A binder at this site has to cover exposed hydrophobic side chains while accommodating the charged and polar groups scattered among them. Burying the first kind is generally rewarding, but stripping water from the second is costly unless they find new partners. The site, formed by helices and adjoining loops, belongs to a sulfotransferase domain-containing protein from a Gammaproteobacteria bacterium, and the binder is a nanobody.

Target sequence: MFETLKEFNNIVISGPQRSGTRIAARIVVEDAKKIYIDEKDLNYHDFRLLEWYLDRGNVVIQCPGLCHLLHRITTSSTLIIMTIRPIEEILASEVRCWNDQSKLIELYKYGYSNGVISRIKYDFWNNHQKPILNERAREINYQSLERHPLFIKDRKNFRWDQTQ

Starting nanobody: QVQLQESGGGLVQAGGSLRLSCAASGNTEDIIVMGWYRQAPGKEREFVAAIIDGRSPYYADSVKGRFTISRDNAKNTVYLQMNSLKPEDTAVYYCASILEGYWGQGTQVTVSS

All structures and outcomes here are computed, with a model judging how each substitution affects binding, and none is measured. Residues are numbered sequentially along each chain, not by an antibody scheme. Each variant is compared with the reference, the best design so far, which is initially the starting nanobody.

## Variant 1: I32F

I32F, in CDR1, ranks worse than the reference. The isoleucine rests against the target's F124, whereas the phenylalanine lies against H68, L69 and R72. These new neighbors apparently do not make up for leaving a good hydrophobic partner.

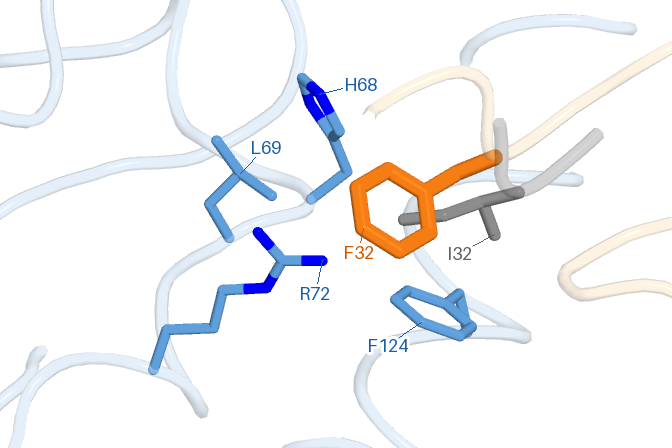
I32F is shown with target H68, L69, R72 and F124, with the old side chain gray, the new one orange and target residues blue. These views use one predicted model apiece and draw its polar contacts as dashes; the text follows the consensus of the predictions, so the two can differ.

## Variant 2: Y58D

The CDR2 substitution Y58D is computed to be unfavorable. Tyrosine lies along the target's R119, I120 and D123 and hydrogen-bonds to D123. Aspartate reaches only V116, and the binder shifts, picking up framework contacts. A short acid can neither cover I120 as the ring does nor readily donate a hydrogen bond to another acid, which probably explains the result.

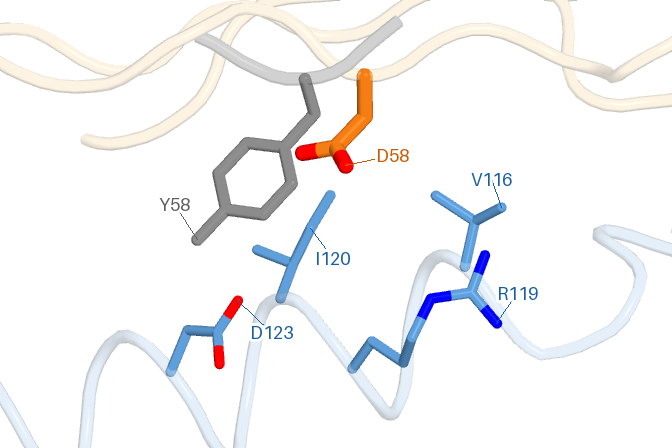
Y58D is shown with target V116, R119, I120 and D123.

## Variant 3: L99S

With L99S in CDR3, the design ranks worse. Leucine sits against the target's H68 and K121, where it can cover a ring face and the hydrocarbon part of a lysine. With serine, the binder's placement becomes uncertain, so lost nonpolar bulk is a plausible explanation, but no new contacts can be trusted.

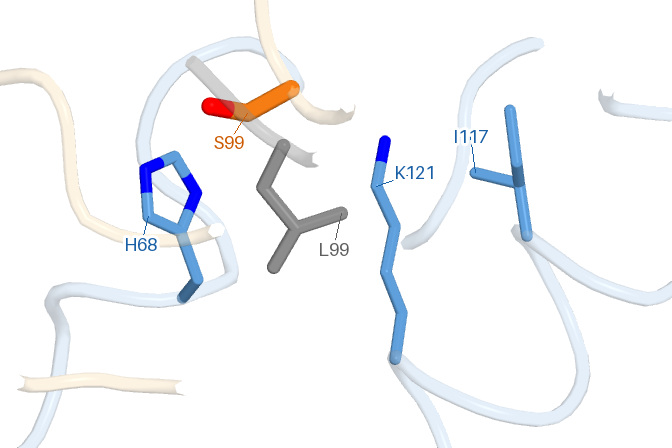
L99S is shown with target H68, I117 and K121.

## Variant 4: E100D

E100D, also in CDR3, ranks better and becomes the reference. Glutamate only grazes the target's H68, while aspartate, one methylene shorter, hydrogen-bonds to it. The framework also gains hydrogen bonds to the target's backbone, from Y37 to Y110 and from the main chain of R45 and F47 to Y112. Since the charge is unchanged, better placement of the carboxylate is the likely cause.

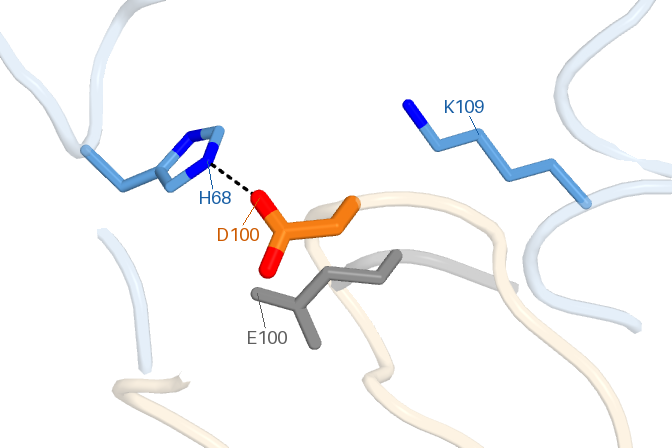
E100D is shown with target H68 and K109.

## Variant 5: D30E/I52V/G54E

Together, D30E/I52V/G54E are computed to be favorable, and all three are carried forward. Position 30 in CDR1 gives up its salt bridge to the target's R72. In CDR2, V52 keeps the isoleucine's contact with F124 but loses I120, and position 54 stays clear of the target. These contacts do not explain the gain, and no single substitution can be credited.

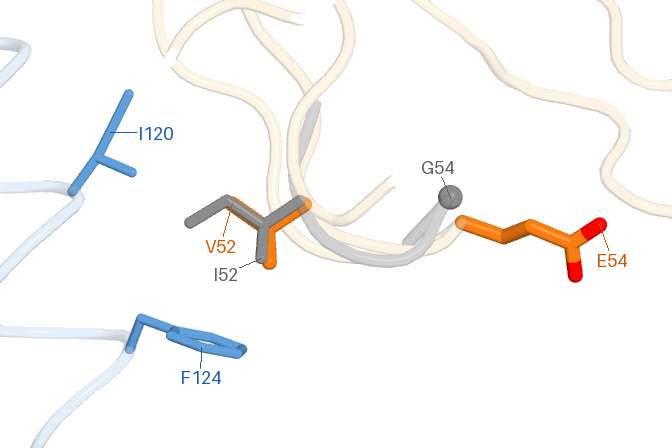
I52V and G54E are shown with target I120 and F124.

## Variant 6: E30D/I32Y/S56N

The combination E30D/I32Y/S56N ranks worse. D30 restores the salt bridge to the target's R72, and Y32 keeps F124 while exchanging contact with H68 for a hydrogen bond to H71. Position 56 has no lasting contact with either side chain, and framework Y37 loses its contact with the target's G111. Attractive new bonds evidently do not guarantee a better ranking, and the source of the cost is unclear.

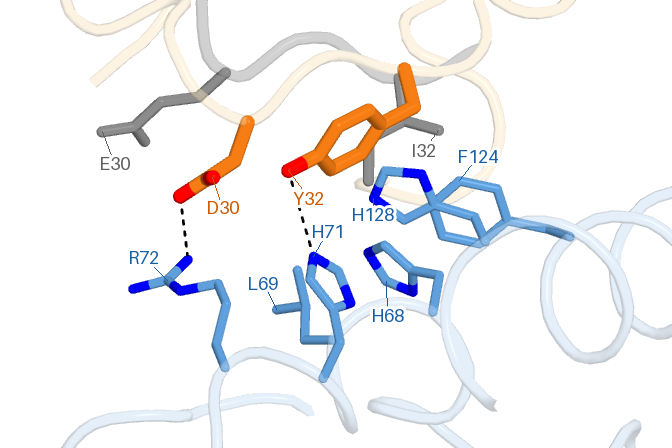
I32Y and E30D are shown with target H68, L69, H71, R72, F124 and H128.

## Variant 7: Y58M

Y58M ranks far worse. Methionine lies against the target's R119 and I120 but loses the tyrosine's V116 contact and its hydrogen bond to D123. The binder shifts, and the framework hydrogen bonds to target Y110 and, from R45, to Y112 disappear. Taken with Y58D, this suggests that a rigid ring with a hydroxyl helps hold the whole binder in place.

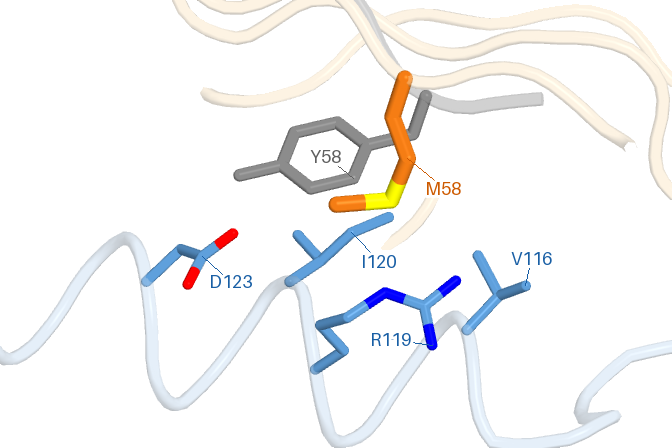
Y58M is shown with target V116, R119, I120 and D123.

## Variant 8: V52F

Enlarging a CDR2 side chain with V52F is computed to be unfavorable. Both residues touch the target's F124, so the contacts do not explain the difference. The ring finds no additional partner and may simply fit the space less comfortably.

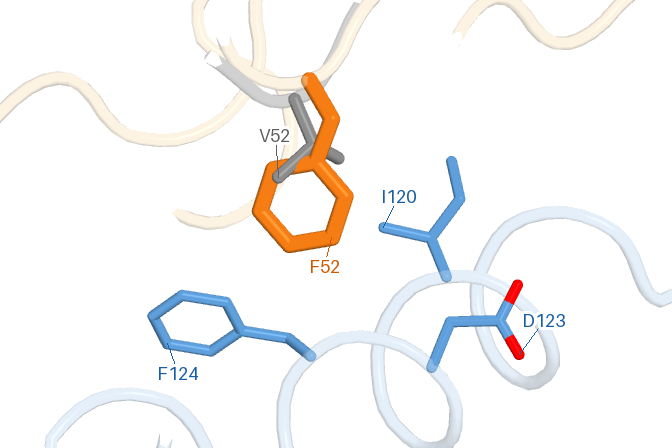
V52F is shown with target I120, D123 and F124.

## Variant 9: V33A/V52A/Y58F/L99F

V33A/V52A/Y58F/L99F proves strongly unfavorable in the calculation. In CDR1, A33 no longer reaches the target's I120, though A52 still meets F124. F58 stays on I120 but lacks the hydroxyl that bonds to D123. F99 adds I120 to the leucine's partners while losing a backbone hydrogen bond to Y110. The binder shifts and sheds framework hydrogen bonds, echoing Y58M, although the blame cannot be divided among these substitutions.

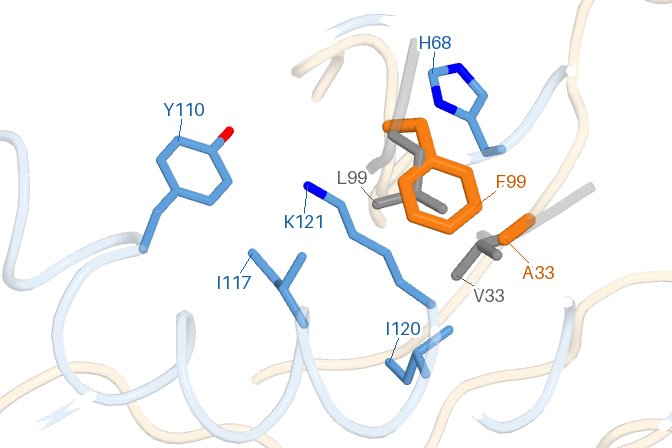
L99F and V33A are shown with target H68, Y110, I117, I120 and K121.

## Variant 10: V33L/V52Y/Y58F/L99T

The design carrying V33L/V52Y/Y58F/L99T ranks far worse. It adopts a different binding orientation, in which L33 keeps the target's I120 and Y52 spreads across H68, I120 and F124. F58 touches D123 without a hydrogen bond, and T99 loses K121 and only brushes H68. Extra bulk at 33 and 52 does not appear to offset the losses at 58 and 99, and may itself contribute.

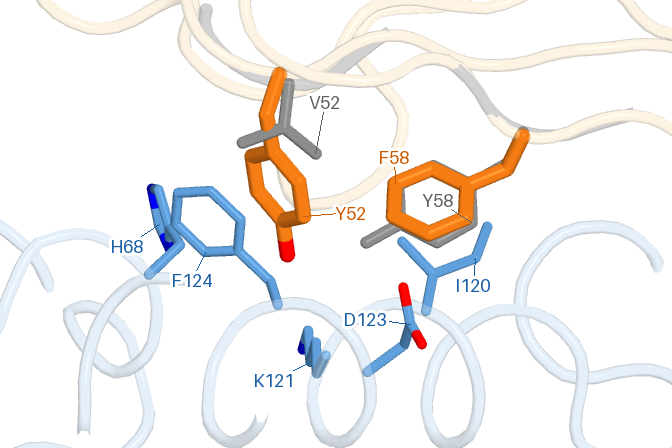
Y58F and V52Y are shown with target H68, I120, K121, D123 and F124, with the old binder laid onto the new pose.

## Variant 11: V52I/L99F/D100N/G101Q

V52I/L99F/D100N/G101Q is computed to be unfavorable. I52 and F99 each add contact with the target's I120, and the backbone of binder E29 bonds to R72. However, position 99 loses its backbone hydrogen bond to Y110, neutral N100 loses the bond to H68, and Q101 lacks the glycine's faint contact with Y110. The CDR3 losses may outweigh the gains, but none is isolated.

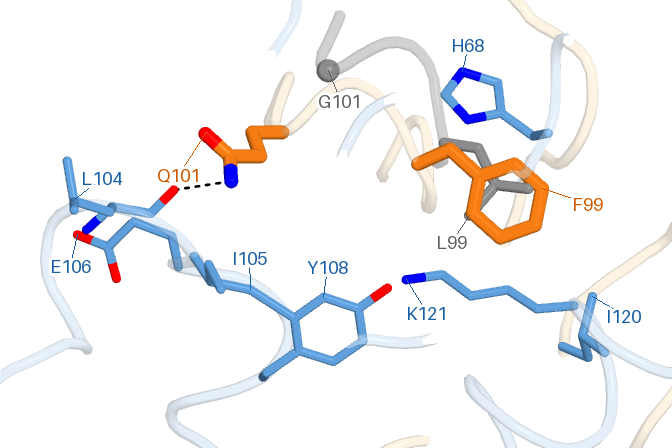
L99F and G101Q are shown with target residues including H68, I120 and K121.

## Variant 12: E30D/V52I/D100E

Returning three positions to their starting residues with E30D/V52I/D100E ranks worse. D30 regains the salt bridge to the target's R72, I52 meets I120 instead of F124, and E100 loses the hydrogen bond to H68. That last change undoes variant 4, making it a likely contributor.

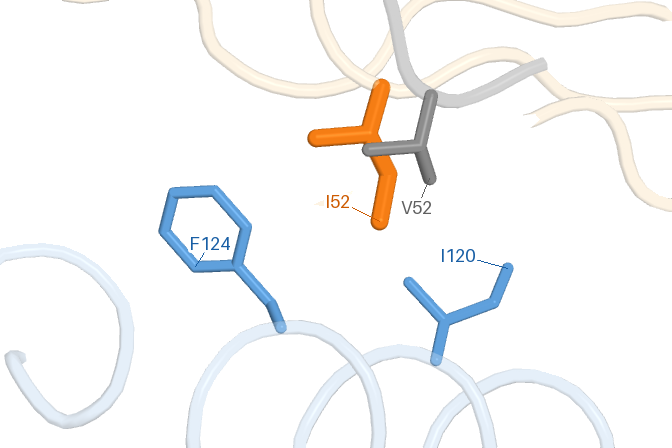
V52I is shown with target I120 and F124.

## Variant 13: E30D/I32Y/P57K/I98P

E30D/I32Y/P57K/I98P ranks better and becomes the reference. D30 forms the salt bridge to the target's R72 and touches L69, while Y32 nestles among L69, H71 and F124, hydrogen-bonding to H71. Position 57 remains out of contact. In CDR3, P98, which has no backbone NH, trades a backbone hydrogen bond to Y110 for contact with I117. The framework's hydrogen bonds to target Y110 and Y112 are lost too, so they seem dispensable.

Variant 6 shares E30D/I32Y, so the opposite outcome traces to adding P57K/I98P, omitting S56N, or both. Proline may stiffen CDR3 helpfully, but it is not tested alone.

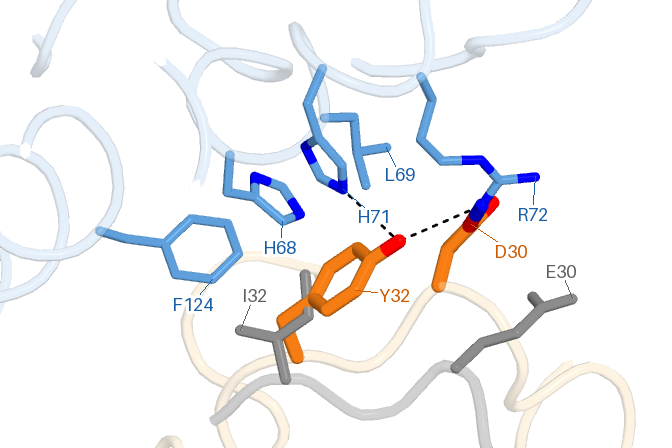
I32Y and E30D are shown with target H68, L69, H71, R72 and F124.

## Variant 14: Y32D

For Y32D, the computed effect is strongly unfavorable. Aspartate forms a salt bridge with the target's R72 and still touches F124, but it loses L69 and the hydrogen bond to H71. Binder D30 also loses L69. An exposed ion pair is probably poor compensation for a ring that covers hydrophobic surface. Since I32F also fares poorly, tyrosine's hydroxyl and its position against F124 may matter beyond aromatic bulk.

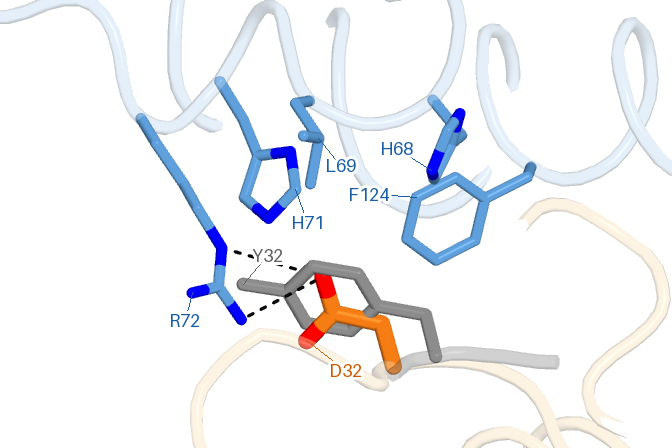
Y32D is shown with target H68, L69, H71, R72 and F124.

## Variant 15: V52I/S56Y/P98V/L99F

With V52I/S56Y/P98V/L99F, the design ranks far worse. I52 keeps the target's F124, and the previously uninvolved position 56 now reaches F124 and H128. V98 only skims I117, which F99 adds to the leucine's contacts. The binder shifts, D100 loses its hydrogen bond to target H68, and D30 leaves L69. The larger side chains may gain contacts at the expense of the overall fit.

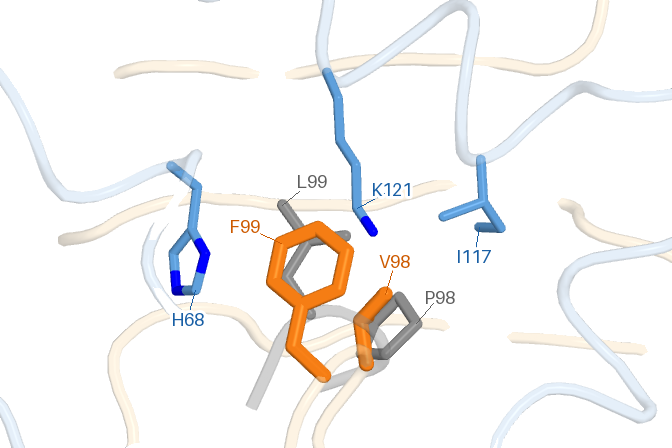
L99F and P98V are shown with target H68, I117 and K121.

## The resulting design

Variant 13 is the best overall, ranking far better than the start with a confidently predicted interface. Its net substitutions are I32Y/I52V/G54E/P57K/I98P/E100D.

Final nanobody: QVQLQESGGGLVQAGGSLRLSCAASGNTEDIYVMGWYRQAPGKEREFVAAIVDERSKYYADSVKGRFTISRDNAKNTVYLQMNSLKPEDTAVYYCASPLDGYWGQGTQVTVSS

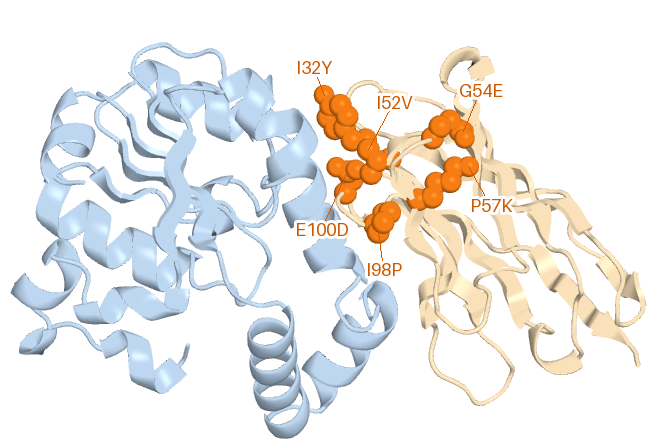
The final complex is shown with the target pale blue, the binder pale orange and side chains that differ from the start as orange spheres.

The predictions favor a binder that covers the target's helical stripe of V116, I117, I120 and F124 while supplying well-placed polar partners around it. Single substitutions give the clearest support for tyrosine at binder position 58, spanning I120 and bonding to D123, and for aspartate at 100, bonding to H68. They also favor tyrosine over aspartate at 32, between L69, H71 and F124, compact valine over phenylalanine at 52, and, with less structural certainty, leucine over serine at 99, against H68 and K121.

Other features belong to the best design without being tested alone: V33 on the target's I120, P98 on I117, and D30 paired with R72. The framework completes the interface, with F47 against target S113 and V116, and R45 and W103 against Y110.

The predictions discourage short acids at 32 or 58, removing the hydroxyl at 58, and lengthening the acid at 100. Every variant that enlarges V52 or L99 also ranks worse, though mostly alongside other changes. On this surface, the predictions favor preserving the fit of these side chains over adding bulk or a salt bridge for its own sake.